The target was a DUF1617 family protein from Bacillaceae, or possibly one domain of it.

Target sequence: MFKIKNVYLKEAAELLFNLTLKGKQSRHRTKLVNIMSDRLKEVEEQRVKLAKEYSYVDEKGNPKEENGRFQIEDHVGFQNEVEELFNEHLVVEGEDNRIMLQTVADALLKTDEEFSGQEAQVYDYLCQQFEDAK

Starting nanobody, numbered sequentially along the chain: QVQLQESGGGLVQPGGSLRLSCAASGRSLLFQRVSWFRQAPGKEREFVATAIFIIDRTFYADSVQGRFTVSRDNAKNTVYLQMNSLKPEDTAVYYCAIGDFLSVPGEPDYWGQGTQVTVSS

All structures and binding effects reported here came from computation, and none was measured.

The first variant, R27→Y in the binder's CDR1, was predicted to be neutral. The arginine had only grazed target E14, and the tyrosine made no lasting contact with the target. With little apparently at stake at this position, the starting sequence remained the working design.

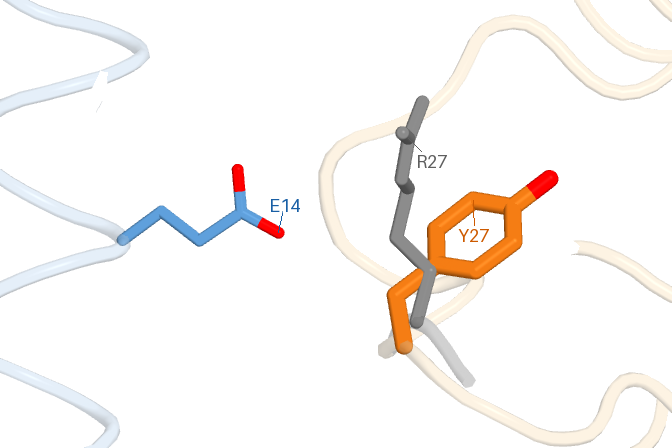
R27→Y near target E14, with the old side chain in gray, the new one in orange and the target's residues in blue. The close-ups each come from a single predicted structure, whose polar contacts are dashed; the description keeps to bonds found in a majority of the models.

Q32→E, also in CDR1, was computed to be favorable. The glutamine had made only marginal contact with target K10 and E14. Glutamate, similar in size but negatively charged, formed a salt bridge with K10, which apparently outweighed any repulsion from the nearby E14. Elsewhere, binder framework residue F47 gained a backbone hydrogen bond to target N67, and binder I52 came to rest against target E44. This variant became the working design.

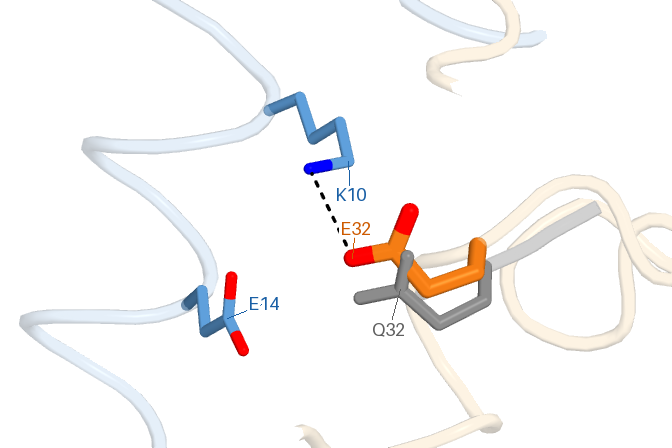
Q32→E beside target K10 and E14.

In CDR3, P105→L left predicted binding essentially unchanged. The proline had lain against target F78, whereas the leucine only brushed target R69. New packing of binder L102 against target V7 and of binder E107 against R69 may have offset that loss. The mutation was not carried forward.

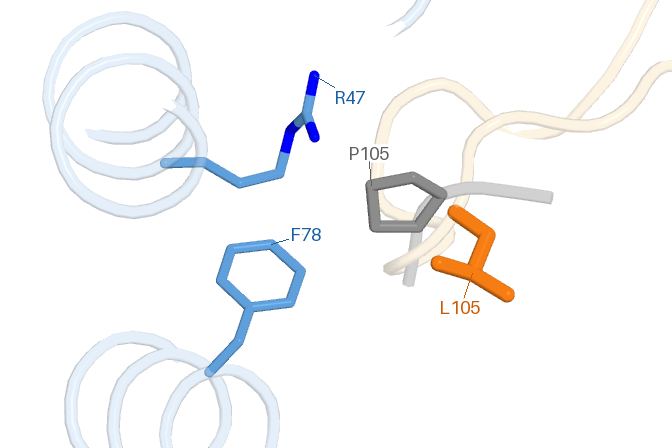
P105→L, shown with target R47 and F78.

E32→H gave a poorer predicted binder. Histidine, which cannot supply a negative charge, lost the salt bridge and made only faint contact with target K10 and E14. The hydrogen bond from the backbone of binder F47 to target N67 also disappeared. Reversing these earlier gains supported the inference that an acid suited position 32, and the working design kept E32.

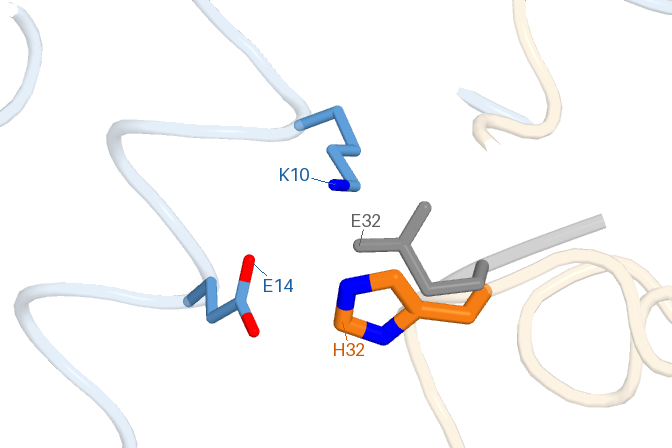
E32→H next to target K10 and E14.

The combination F31→K + R33→W + R57→Q was predicted to be strongly deleterious and was discarded. No reliable binding mode emerged, so only the former contacts could be read. In CDR1, F31 had covered A13, E14 and F17 on a target helix, and R33 had formed a salt bridge with target E44. In CDR2, R57 had paired with target E45. Replacing an aromatic contact and both arginines at once probably removed too much support, although the loss could not be assigned to any one mutation.

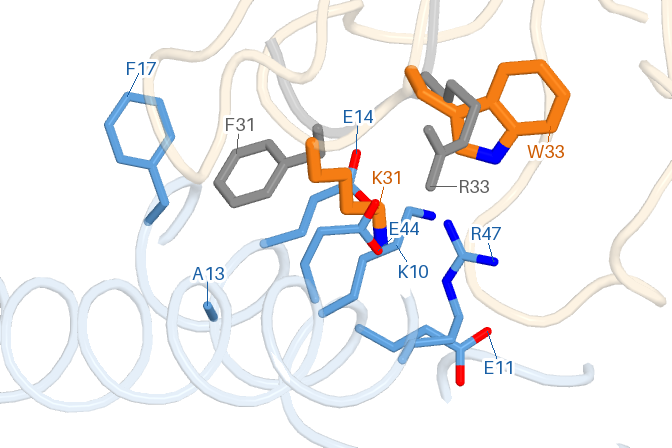
F31→K and R33→W, laid onto the earlier design's pose, with target residues including A13, E14, F17, E44 and R47.

F101→W + E107→W + P108→D, all in CDR3, was far inferior by the score and was rejected. This variant could not be docked with any certainty. In the working design, F101 had sat against target K10 and L40, E107 had formed a salt bridge with target R69, and P108 had just reached the same arginine. A larger ring at 101 may have fitted badly, and tryptophan at 107 could not preserve the charge pair, but these effects were not separated.

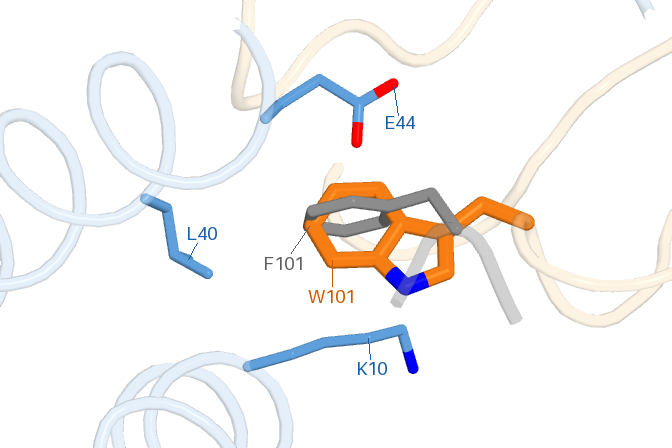
F101→W among target K10, L40 and E44.

The CDR3 pair D100→E + L102→I was expected to hurt binding. Binder D100 had made slight contact with target K10, which the longer glutamate did not maintain. L102 had bridged the hydrophobic target residues L40 and F86, while isoleucine reached only F86. Branching closer to the backbone may have left this patch less well covered, though either mutation could have contributed. Neither was kept.

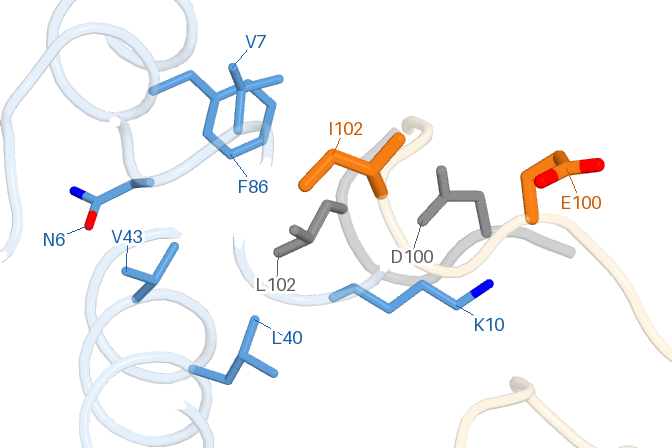
L102→I and D100→E, with target residues including K10, L40, V43 and F86.

L102→F was predicted to be beneficial. The phenylalanine retained the leucine's contacts with target L40 and F86 and extended them to V43 and R47, while its backbone formed a hydrogen bond with target R47. The broad ring probably filled this largely nonpolar site on the helices better than either leucine or isoleucine had. As a single mutation, it tied the gain directly to position 102, and F102 entered the working design.

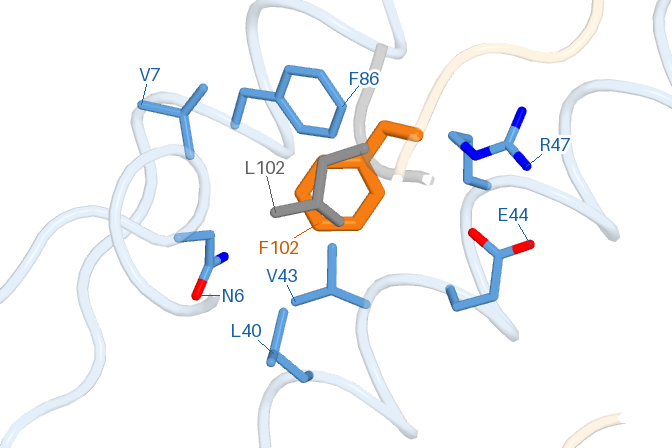
L102→F, with target residues including L40, V43, R47 and F86.

L30→F + E32→Q + V104→A was computed to be unfavorable, and the working design stood. All three positions lost an interaction. In CDR1, L30 had rested on target F17, but phenylalanine found no stable contact, and Q32 gave up the salt bridge with target K10 for weak contact with K10 and E14. In CDR3, A104 lacked the backbone hydrogen bond that V104 had made to target R69. The outcome agreed with the earlier preference for E32 without isolating it.

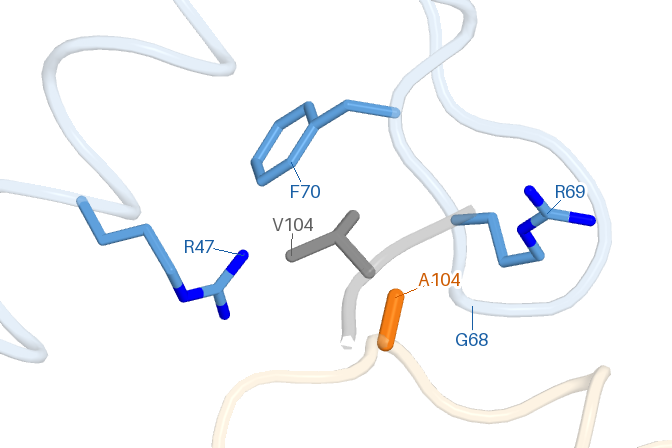
V104→A near target R47, G68, R69 and F70.

F102→E produced a much poorer predicted binder. The glutamate left the site formed by target L40, V43, R47 and F86, lost the backbone hydrogen bond to R47, and lay against target F70 as the nanobody settled into a different position. Binder L30 and F31 both left target F17, and binder R33 lost its salt bridge with target E44. New contacts, from binder S28 to target E14 and from binder F31 to target K10 and L40, did not compensate. A charged side chain appeared ill suited to the nonpolar site, even with R47 nearby, and F102 was retained.

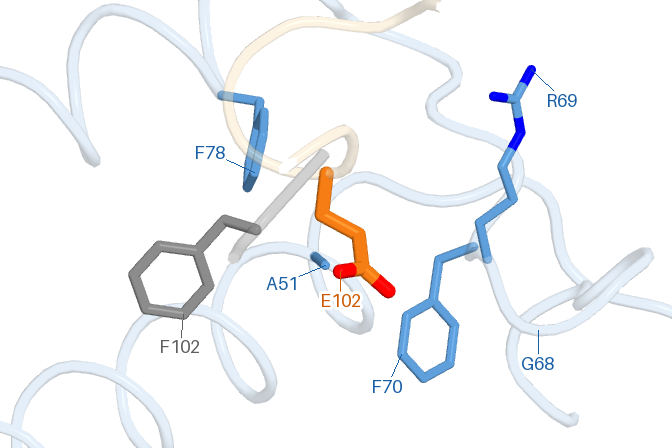
F102→E, with the old binder laid onto the new pose and target residues including G68, R69, F70 and F78.

I54→V + V104→S + E107→D was superior by the score and became the working design. In CDR2, valine made the same minimal contact with target S37 as isoleucine had. The clearer changes were in CDR3, facing a target loop. S104 donated a hydrogen bond to the backbone of target G68, replacing the backbone bond from V104 to target R69. D107 both lay against R69 and formed a salt bridge with it, where E107 had by then made only slight contact. Binder G106 also gained a backbone-to-backbone hydrogen bond with G68, and binder F59 and F102 gained packing with target E65 and E44, respectively. Short polar side chains may have let the two loops fit more closely, but the gain belonged to the set as a whole.

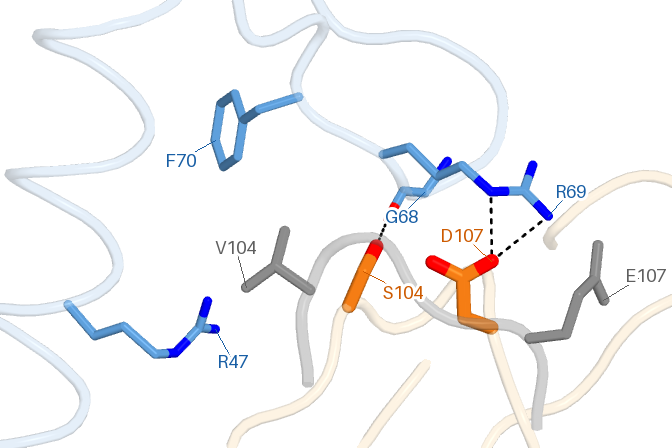
V104→S and E107→D with target R47, G68, R69 and F70.

E32→Q + I55→A + F102→E was expected to hurt binding severely and was not adopted. Q32 again lost the salt bridge with target K10. In CDR2, I55 had spanned target L40, K41 and E44, of which the small alanine reached only E44. E102 abandoned the phenylalanine's site and merely skimmed target R69. The nanobody moved, breaking the contacts of binder L30, R33 and R45 with target F17, E44 and N67, respectively, while making a few new ones. Because F102→E alone had caused a similar displacement, it may have accounted for much of the effect.

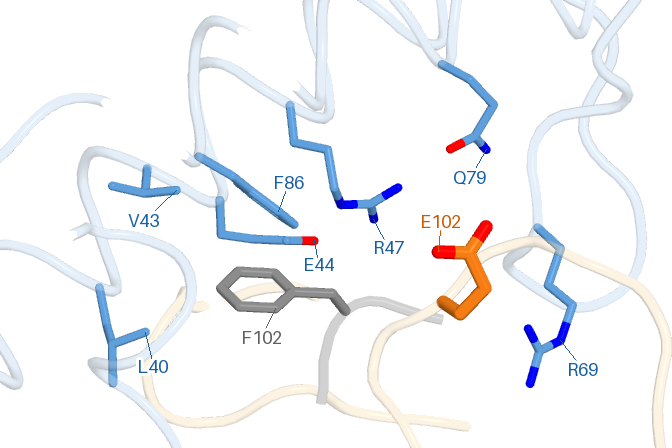
F102→E, with target residues including L40, V43, R47, R69 and F86.

For F31→P + F102→S + P105→V, the computed effect was strongly unfavorable, and the working design was unchanged. No dependable complex was obtained. The variant lacked the ring of F31, which had covered target A13, E14 and F17, and that of F102, which had occupied the site around target L40 and F86. It also replaced a proline that had lain against target G68. Losing two aromatic anchors was a plausible cause, since neither proline nor serine offers a comparable nonpolar surface.

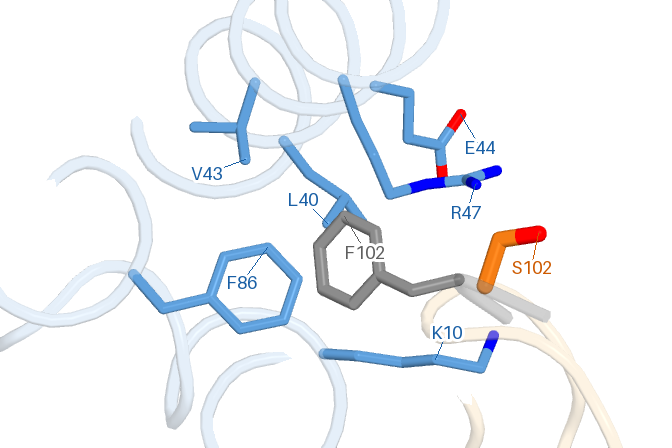
F102→S amid target K10, L40, V43, E44, R47 and F86.

R57→L + S103→G gave a better predicted binder and was taken into the working design. In CDR2, R57 had at this stage formed a salt bridge with target E44, which the leucine scarcely reached. In CDR3, the slight contact of S103 with target R47 gave way to a backbone hydrogen bond from G103. The flexibility of glycine may have allowed that bond, and the lost salt bridge may have been dispensable because binder R33 also paired with E44. Neither mutation was examined alone.

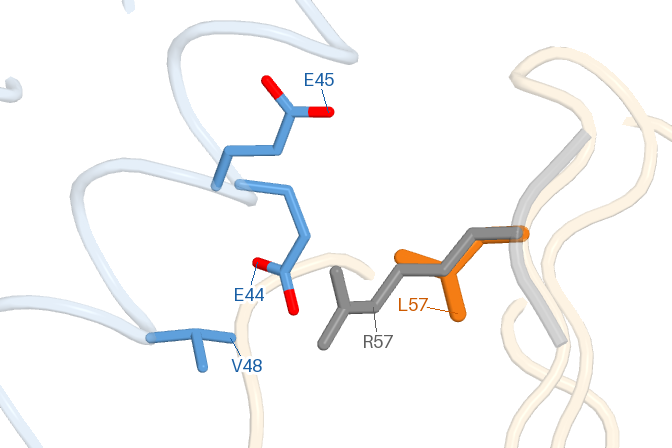
R57→L near target E44, E45 and V48.

R33→E + I55→Q was predicted to be highly deleterious, with no credible docked arrangement, and was dropped. Binder R33 had paired with target E44 despite the positive charge of target R47 close by. In that geometry, a glutamate would have faced another acid. Glutamine at 55 also put a polar group where isoleucine had lain across target L40, K41 and E44. Both mutations disturbed contacts with the same stretch of helix, and either could have caused the loss.

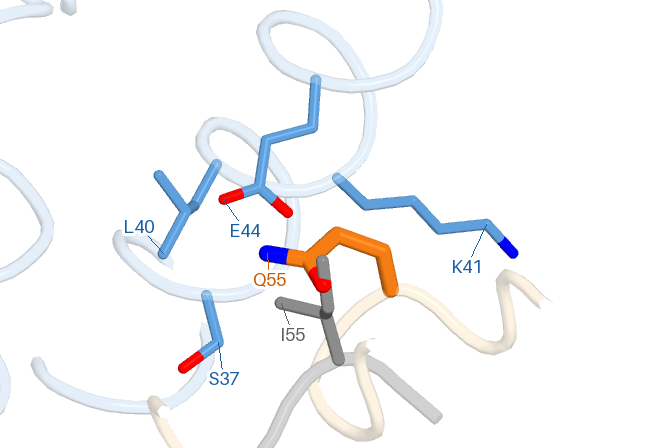
I55→Q with target S37, L40, K41 and E44.

In CDR3, G106→N was inferior by the score. The glycine backbone had made hydrogen bonds to the backbone of target G68 and to target R69, whereas asparagine bonded to the backbone of target N67. Binder S104 switched its hydrogen bond from G68 to R69, binder D107 lost its packing against R69, and binder R45 lost its bond to N67. Added contact between binder L57 and target E44 did not make up the difference. The close approach of the loops probably depended on the small size or conformational freedom of glycine, and G106 was kept.

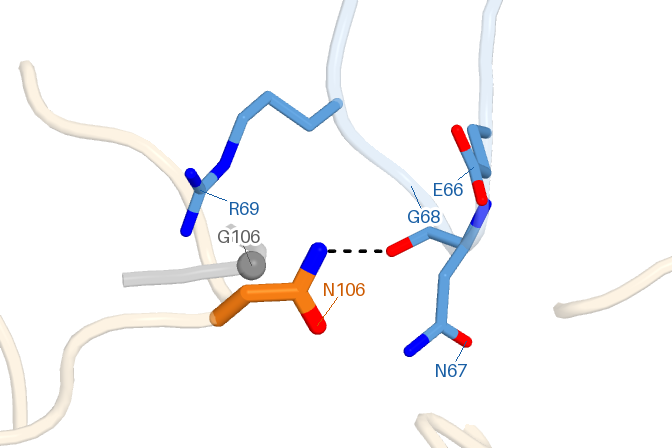
G106→N beside target E66, N67, G68 and R69.

S28→G in CDR1 was computed to make no appreciable difference. Serine and glycine each made only glancing contact with target E14, suggesting that the hydroxyl contributed little. The working design retained S28.

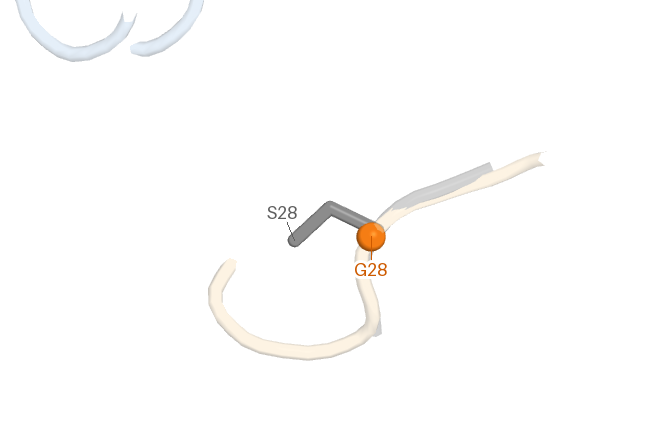
S28→G, with no target residue close enough to be drawn.

The best design overall carried Q32→E + I54→V + R57→L + L102→F + S103→G + V104→S + E107→D. It was a far better predicted binder than the starting nanobody, and its interface was modelled with confidence.

Final sequence: QVQLQESGGGLVQPGGSLRLSCAASGRSLLFERVSWFRQAPGKEREFVATAIFVIDLTFYADSVQGRFTVSRDNAKNTVYLQMNSLKPEDTAVYYCAIGDFFGSPGDPDYWGQGTQVTVSS

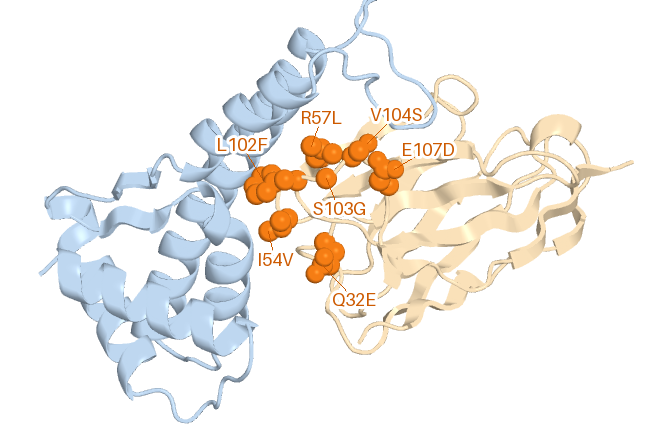
The whole final complex, with the target in pale blue, the binder in pale orange and the side chains that differ from the start as orange spheres.

Taken together, the predictions favored nonpolar coverage of the target's helices, flanked by matched charges. The clearest preference was for a large aromatic residue at binder position 102, against target L40, V43, R47 and F86. Binder L30 and F31 covered target F17, and binder I55 and F101 added hydrophobic contact around target L40, although these four were changed only in combinations. An acid was favored at position 32 to meet target K10, and the arginine at 33 paired with target E44.

Along the target loop from E65 to R69, the predictions favored small residues and backbone hydrogen bonding. Binder S104 and G106 bonded to target G68, the short acid D107 paired with target R69, and the backbones of binder framework residues R45 and F47 engaged target N67. Binder G103 added a backbone bond to target R47 on the neighboring helix. Positions 27, 28 and 105 each tolerated the one substitution tried there alone. The predictions argued against an acid at 102, loss of the negative charge at 32 and an asparagine in place of G106. They also disfavored combinations that stripped the aromatic anchors or replaced R33 or I55.